# Design review: a minibinder for a Clostridium helix-turn-helix regulator

The binder covers one face of a target helix, where a strip of valine, leucine and isoleucine side chains runs between charged glutamates and lysines, and it extends onto the loops at either end. This surface belongs to a helix-turn-helix transcriptional regulator from an unclassified Clostridium.

Target sequence, possibly a single domain of the protein: MKYYKANKFKNIEERIVGMNELLKVLRIKKGCTQDEVAKILGYKSKSGYSMLENGKVELTIHKAKILAKFYKADIKIFLQ

The starting design has 69 residues and meets the target with two helices.

Starting sequence: NNMSSEEKREELERMLKRLEKLRQRAVKRKKEVKKQDGGGEEELDEIADYIEFLDFLMAMIEEELAKMQ

Predicted starting complex, target first:
């Protein structure tokens, strides 16, 4: 399996897809709402997570660790 | 709070179609960059990595859809 950091790409379209689509695929695959993921990450509302999923805010390593545990995924999919 | 199985399948299929279109655009852009003289080697590598990433996401979706049959 190949691992990819969501913000590796220099082209803005590719950067948006990397930050958006990975998180969205994982969330939809698990069957969760944005509100549920927001609660897991400690956001007070889904808007905080929505900004992360839409690429407006970068995914921190701390949150990547939480998501890897939540999705039971190798943390490397969020890293280089 | 959870999505129904039907909602999940529909959303996954919608995402798959979107990723397929993005892949087509990336392939076209790769061809355009190859036509340029001088430079572009780093950009071609980035486009190739992007296509691999799209294929990775599409494979995850296809695997999930197969499980839902």
């Amino acid at each position: 399996m190949k691992y990819y950091k969501a913000n590796k790409f220099k082209n803005i379209e590719e950067r948006i897809v990397g930050m958006n689509e990975l998180l969205k695929v994982l969330r939809i695959k698990k069957g969760c709402t944005q509100d549920e993921v927001a609660k897991i990450l400690g956001y007070k509302s889904k808007s905080g997570y929505s900004m992360l999923e839409n690429g407006k805010v970068e995914l921190t390593i701390h949150k990547a660790k939480i998501l890897a545990k939540f999705y039971k995924a190798d943390i490397k999919i969020f890293l280089q | 709070n959870n999505m129904s199985s039907e909602e999940k399948r529909e959303e996954l299929e919608r995402m798959l179609k979107r990723l397929e279109k993005l892949r087509q655009r990336a392939v076209k852009r790769k061809k355009e960059v190859k036509k340029q003289d001088g430079g572009g080697e780093e950009e071609l590598d980035e486009i190739a990595d992007y296509i691999e990433f799209l294929d990775f996401l599409m494979a995850m979706i296809e695997e999930e859809l197969a499980k839902m049959q």

All structures and binding outcomes described here are computed, not measured. Each step mutates the template, meaning the best design so far, and is judged against it.

## 1. M15E and F53W

Predicted affinity rises with M15E and F53W, and both enter the template. On binder helix 1, M15 lies against target K24, V25 and I28. E15 gives up the two hydrophobic partners for a salt bridge to K24, despite the like charge of target E21 nearby. On helix 2, W53 keeps target G18 and L22 but leaves Y4 and F9 as the binder shifts. Glycine's lack of a side chain may leave room for the larger ring, though either mutation could supply the gain.

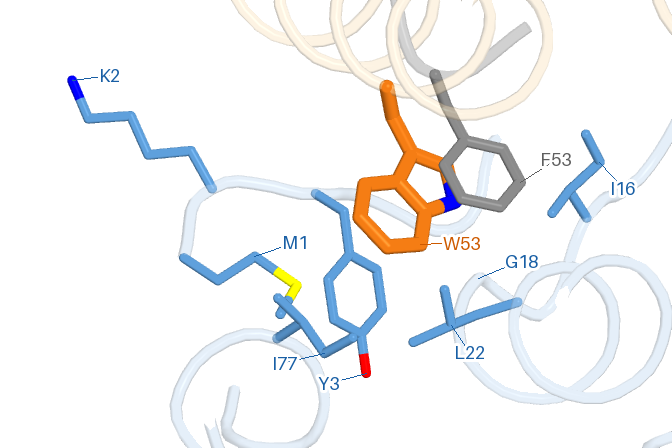
F53W near target G18 and L22, with the old side chain gray, the new one orange and target residues blue. The close-ups each come from a single predicted structure, whose polar contacts are dashed; the text goes by what most predictions agree on, which may be fewer bonds.

## 2. K8E and R18H

K8E with R18H is computed to be strongly unfavorable. In the template, binder K8 hydrogen-bonds to the backbone of target K29, and binder R18 forms a salt bridge with target E21. The variant cannot be placed reliably, so the loss of these links is only a plausible explanation.

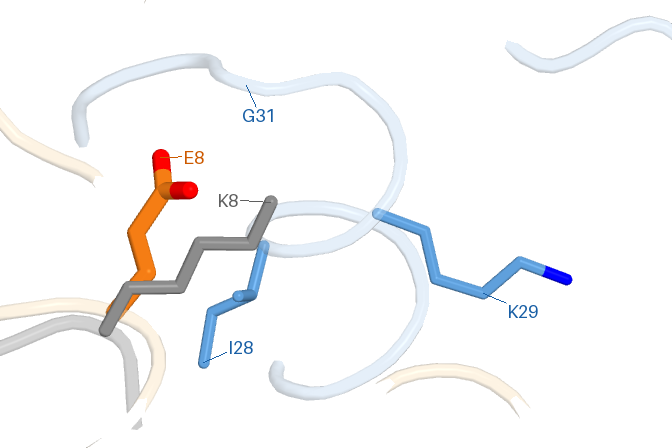
K8E beside target I28, K29 and G31.

## 3. Y50F and L57I

Y50F and L57I leave predicted affinity about level, and the template stands. Without its hydroxyl, the binder's ring at position 50 adds target E14 and V17 to its contact with F9. Binder I57 keeps target E21 but trades L22 for V25. The two effects may be small, or they may cancel.

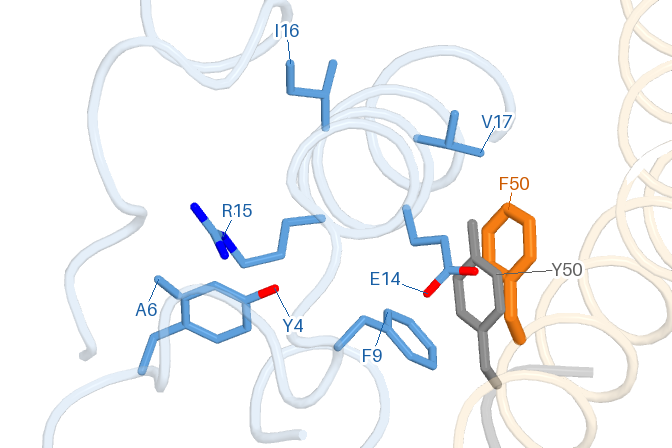
Y50F among target F9, E14 and V17.

## 4. E15A and E64A

With E15A and E64A, predicted affinity falls sharply. Binder A15 loses the salt bridge to target K24 and only grazes E21, while binder A64 still meets target K29. The binder also moves, and its M3 loses a backbone hydrogen bond to target G31. The cost cannot be assigned to either alanine alone.

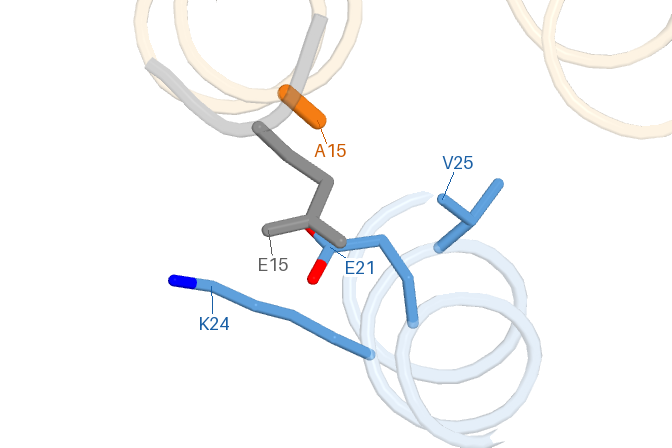
E15A facing target E21, K24 and V25.

## 5. Y50F and I61A

Pairing Y50F with I61A is computed to be strongly favorable, and the variant becomes the template. Binder F50 again reaches target F9, E14 and V17, while A61 retains only a trace of isoleucine's contact with target V25. The binder resettles, bringing its E15 onto target V25 and its L22 onto target E21, and the salt bridge from E15 to target K24 opens. Step 3 also contains Y50F, so the difference lies in shortening residue 61, keeping L57, or both.

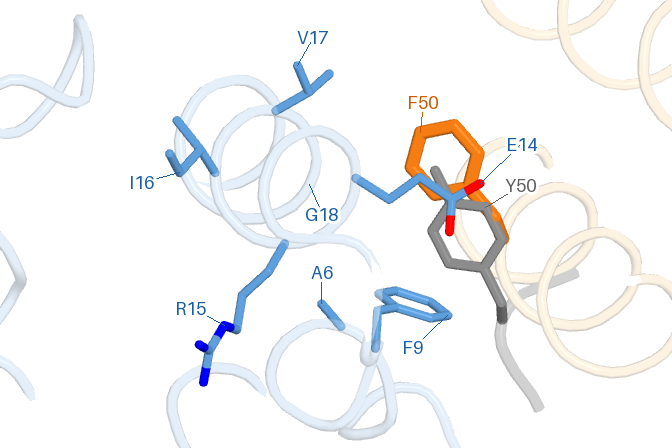
Y50F with target F9, E14, V17 and G18.

## 6. K8R and E64M

K8R and E64M bring a steep fall in predicted affinity. Binder R8 preserves the hydrogen bond to the backbone of target K29 and lies against I28 and G31, while binder M64 stays on K29. Elsewhere, contacts with target A6 and F9 and a backbone hydrogen bond to G31 disappear. The local contacts do not explain so large a drop.

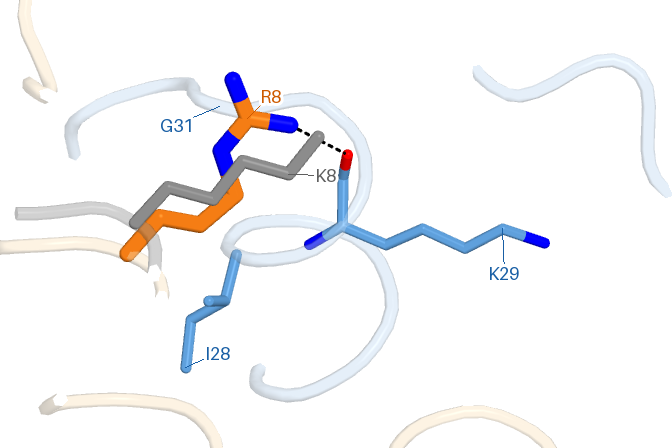
K8R next to target I28, K29 and G31.

## 7. K8N and F50Q

The combination of K8N and F50Q is computed to be highly unfavorable, and it yields no dependable structure of the complex. Asparagine may be too short to reach the backbone of target K29, and glutamine is probably a poor substitute for a ring set against target F9, E14 and V17.

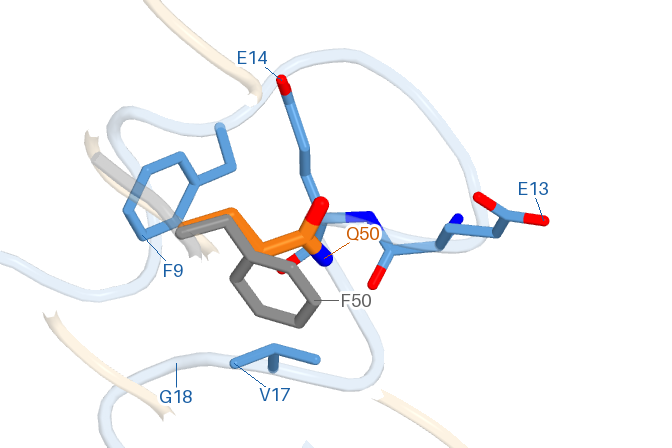
F50Q near target F9, E14 and V17.

## 8. E52Q and E64L

Predicted affinity falls far below the template's with E52Q and E64L. Binder residue 52 has no lasting target contact in either form, and L64 touches target K29 as glutamate does. Removing negative charge near a lysine-rich surface may be costly, but no lost contact accounts for the result.

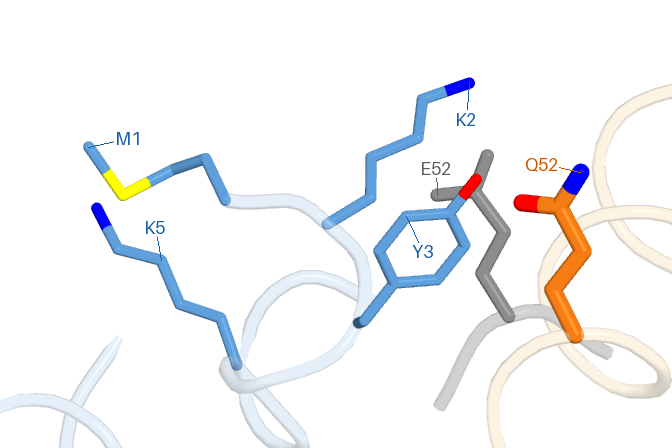
E52Q with target M1, K2, Y3 and K5.

## 9. L19R and F56V

After L19R and F56V, predicted affinity drops heavily. In the template, binder L19 rests on target E21 and binder F56 on target Y3. The variant's position is uncertain. Arginine may fit poorly in leucine's space despite the nearby acid, and valine offers much less surface than phenylalanine.

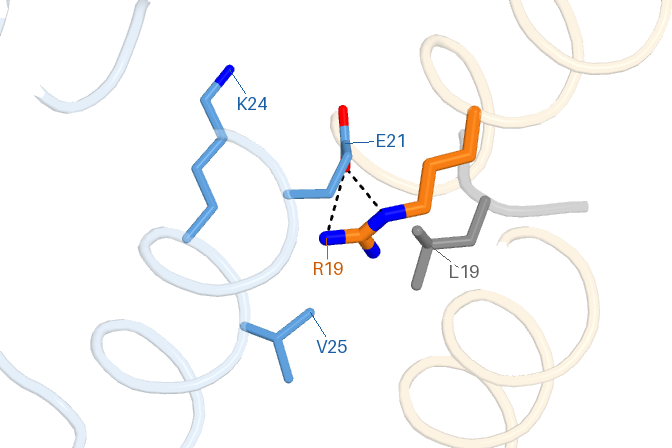
L19R opposite target E21, K24 and V25.

## 10. I47Y and L57Y

Together, I47Y and L57Y are computed to be very unfavorable. Binder I47 only skims target E14, whereas L57 sits against target E21 and L22 in the middle of the interface. Tyrosine could crowd that spot, but no trustworthy arrangement emerges to show it.

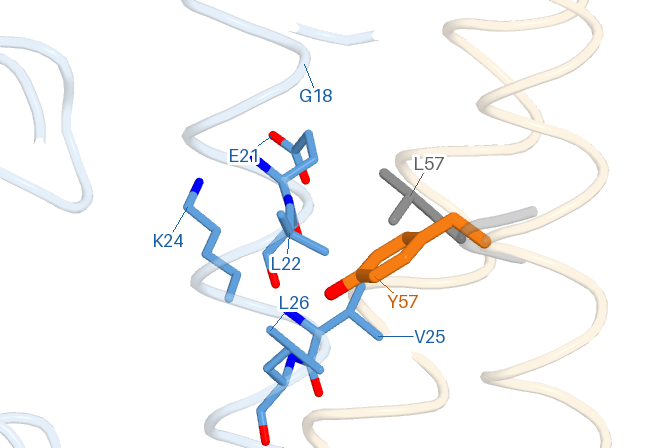
L57Y, laid onto the template's pose, near target E21, L22 and V25.

## 11. L12I and L57Y

L12I with L57Y lowers predicted affinity greatly, again leaving the binding geometry unresolved. Branching closer to the backbone could disturb the contact between binder residue 12 and target I28. Suspicion falls more on L57Y, which is shared with step 10, although it never appears alone.

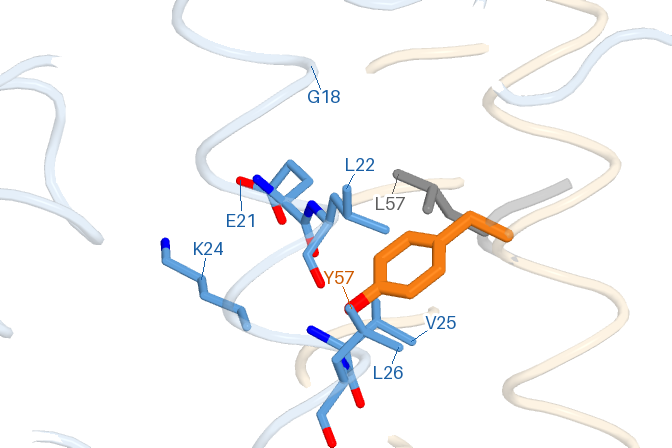
L57Y, superimposed on the template's pose, with target G18, E21, L22 and L26.

## 12. D37G and L57T

With D37G and L57T, predicted affinity falls by a wide margin. Binder residue 37 lies in a loop and holds no stable target contact before or after. Binder T57 leaves target E21 and L22 for V25. Isoleucine also leaves L22 in step 3 without a net penalty, so threonine's polarity and smaller size, or a loop loosened by glycine, may matter more.

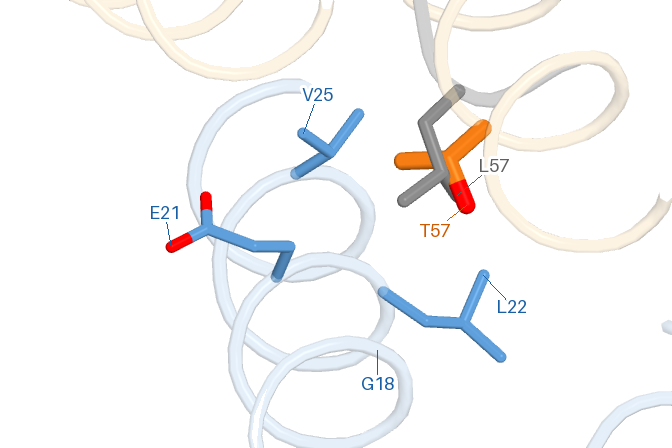
L57T beside target E21, L22 and V25.

## 13. L22R and R25W

Introducing L22R and R25W is computed to be markedly unfavorable. Binder L22 fits against target V17 and E21, which arginine hardly reaches. At binder position 25, tryptophan loses arginine's faint contact with target E13 and finds no replacement. Weaker packing at position 22 is a reasonable, unproven cause.

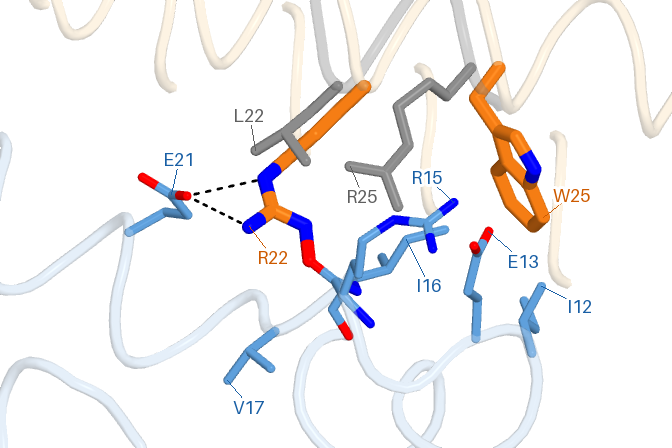
L22R and R25W alongside target E13, V17 and E21.

## 14. W53I and F56W

Predicted affinity falls steeply with W53I and F56W. In this template, binder W53 spans target Y4, A6, F9, G18 and L22 and hydrogen-bonds to the G18 backbone. Isoleucine keeps only Y4 and F9, and its side chain cannot donate that bond. Binder W56 moves from target Y3 to K2 and L22, apparently without compensating.

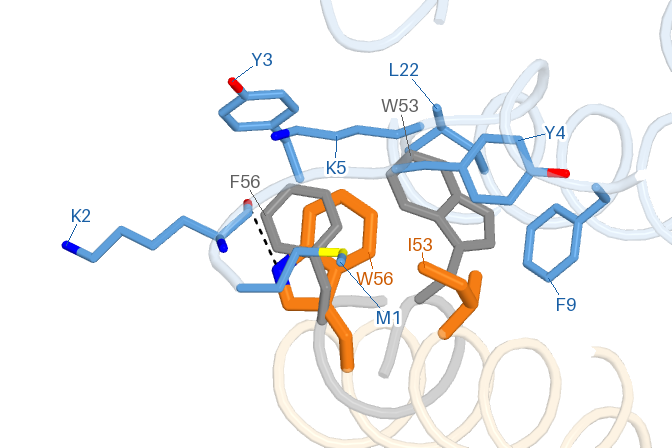
W53I and F56W among target K2, Y3, Y4, F9 and L22.

## 15. M3S and E46D

M3S plus E46D is computed to be roughly neutral, and neither is kept. Binder S3 loses methionine's contact with target C32 and the backbone hydrogen bond to G31. Binder D46 preserves the hydrogen bonds to the backbone of target K10 and N11 and adds a contact with F9. A new salt bridge from binder E11 to target R27 may help offset the losses.

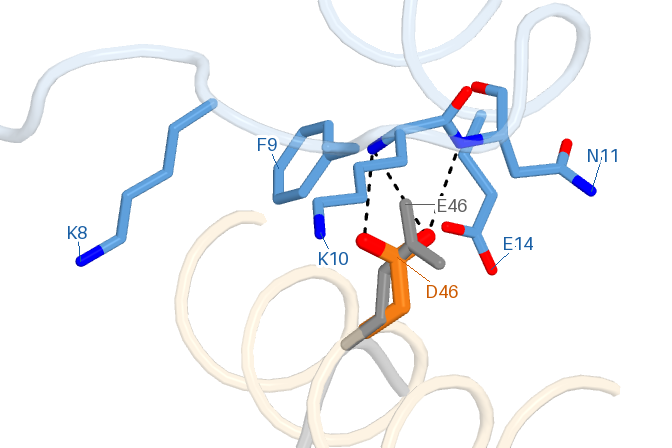
E46D by target F9, K10, N11 and E14.

## 16. E15A and A26E

With E15A and A26E, predicted affinity rises, and both are adopted. Binder A15 gives up packing against target K24 and most of its contact with V25, but removes a negative charge beside target E21. Binder E26 hydrogen-bonds to target N11, where alanine has no steady partner. As the binder shifts, its E11 forms a salt bridge with target K24. E15A also appears in step 4, so its effect probably depends on context or is outweighed by the accompanying mutation.

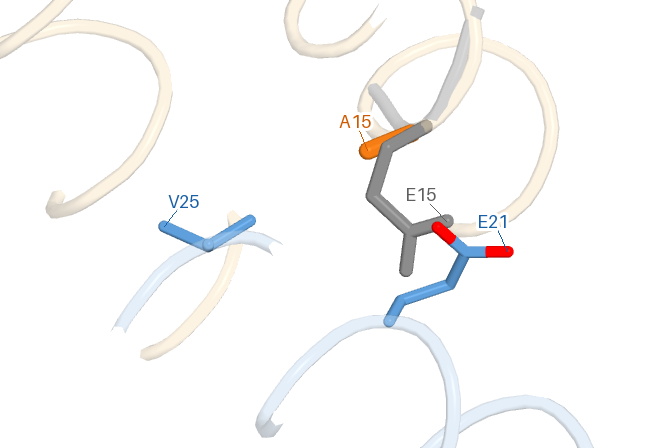
E15A, with the old binder laid onto the new pose, near target E21 and V25.

## The final design and what the target wants

The best design comes from step 16, and its predicted affinity is far above that of the start. It carries M15A (by way of glutamate), A26E, Y50F, F53W and I61A.

Final sequence: NNMSSEEKREELERALKRLEKLRQREVKRKKEVKKQDGGGEEELDEIADFIEWLDFLMAMAEEELAKMQ

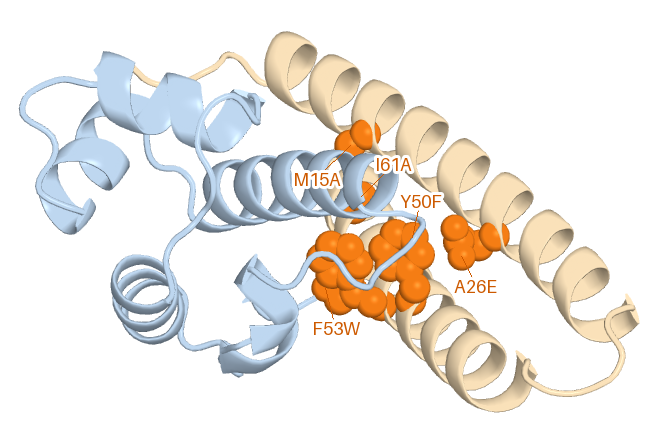
The whole final complex, with the target pale blue, the binder pale orange and side chains that differ from the start as orange spheres.

The predictions favor a hydrophobic center on binder helix 2. W53 covers target G18, M19, L22 and Q80 and, in the final model, hydrogen-bonds to the backbone of target I77. Around it, binder F50 meets target E14 and R15, F56 meets target I77, L57 meets target L22, and M60 and a small A61 meet target V25. On helix 1, leucines 12, 19 and 22 extend the packing along the target helix.

At the rim, the favored side chains are polar and complementary. Binder E11 pairs with target K24, R18 with target E21, R25 with target E14, E43 with target K10, and E26 with target N11.

The predictions argue against tyrosine or threonine at binder position 57, arginine at 19 or 22, and loss of the rings at 50, 53 or 56. They also favor keeping binder K8 and E64, since every variant that replaces either fares far worse. All mutations come in pairs, so these preferences for individual positions remain inferences.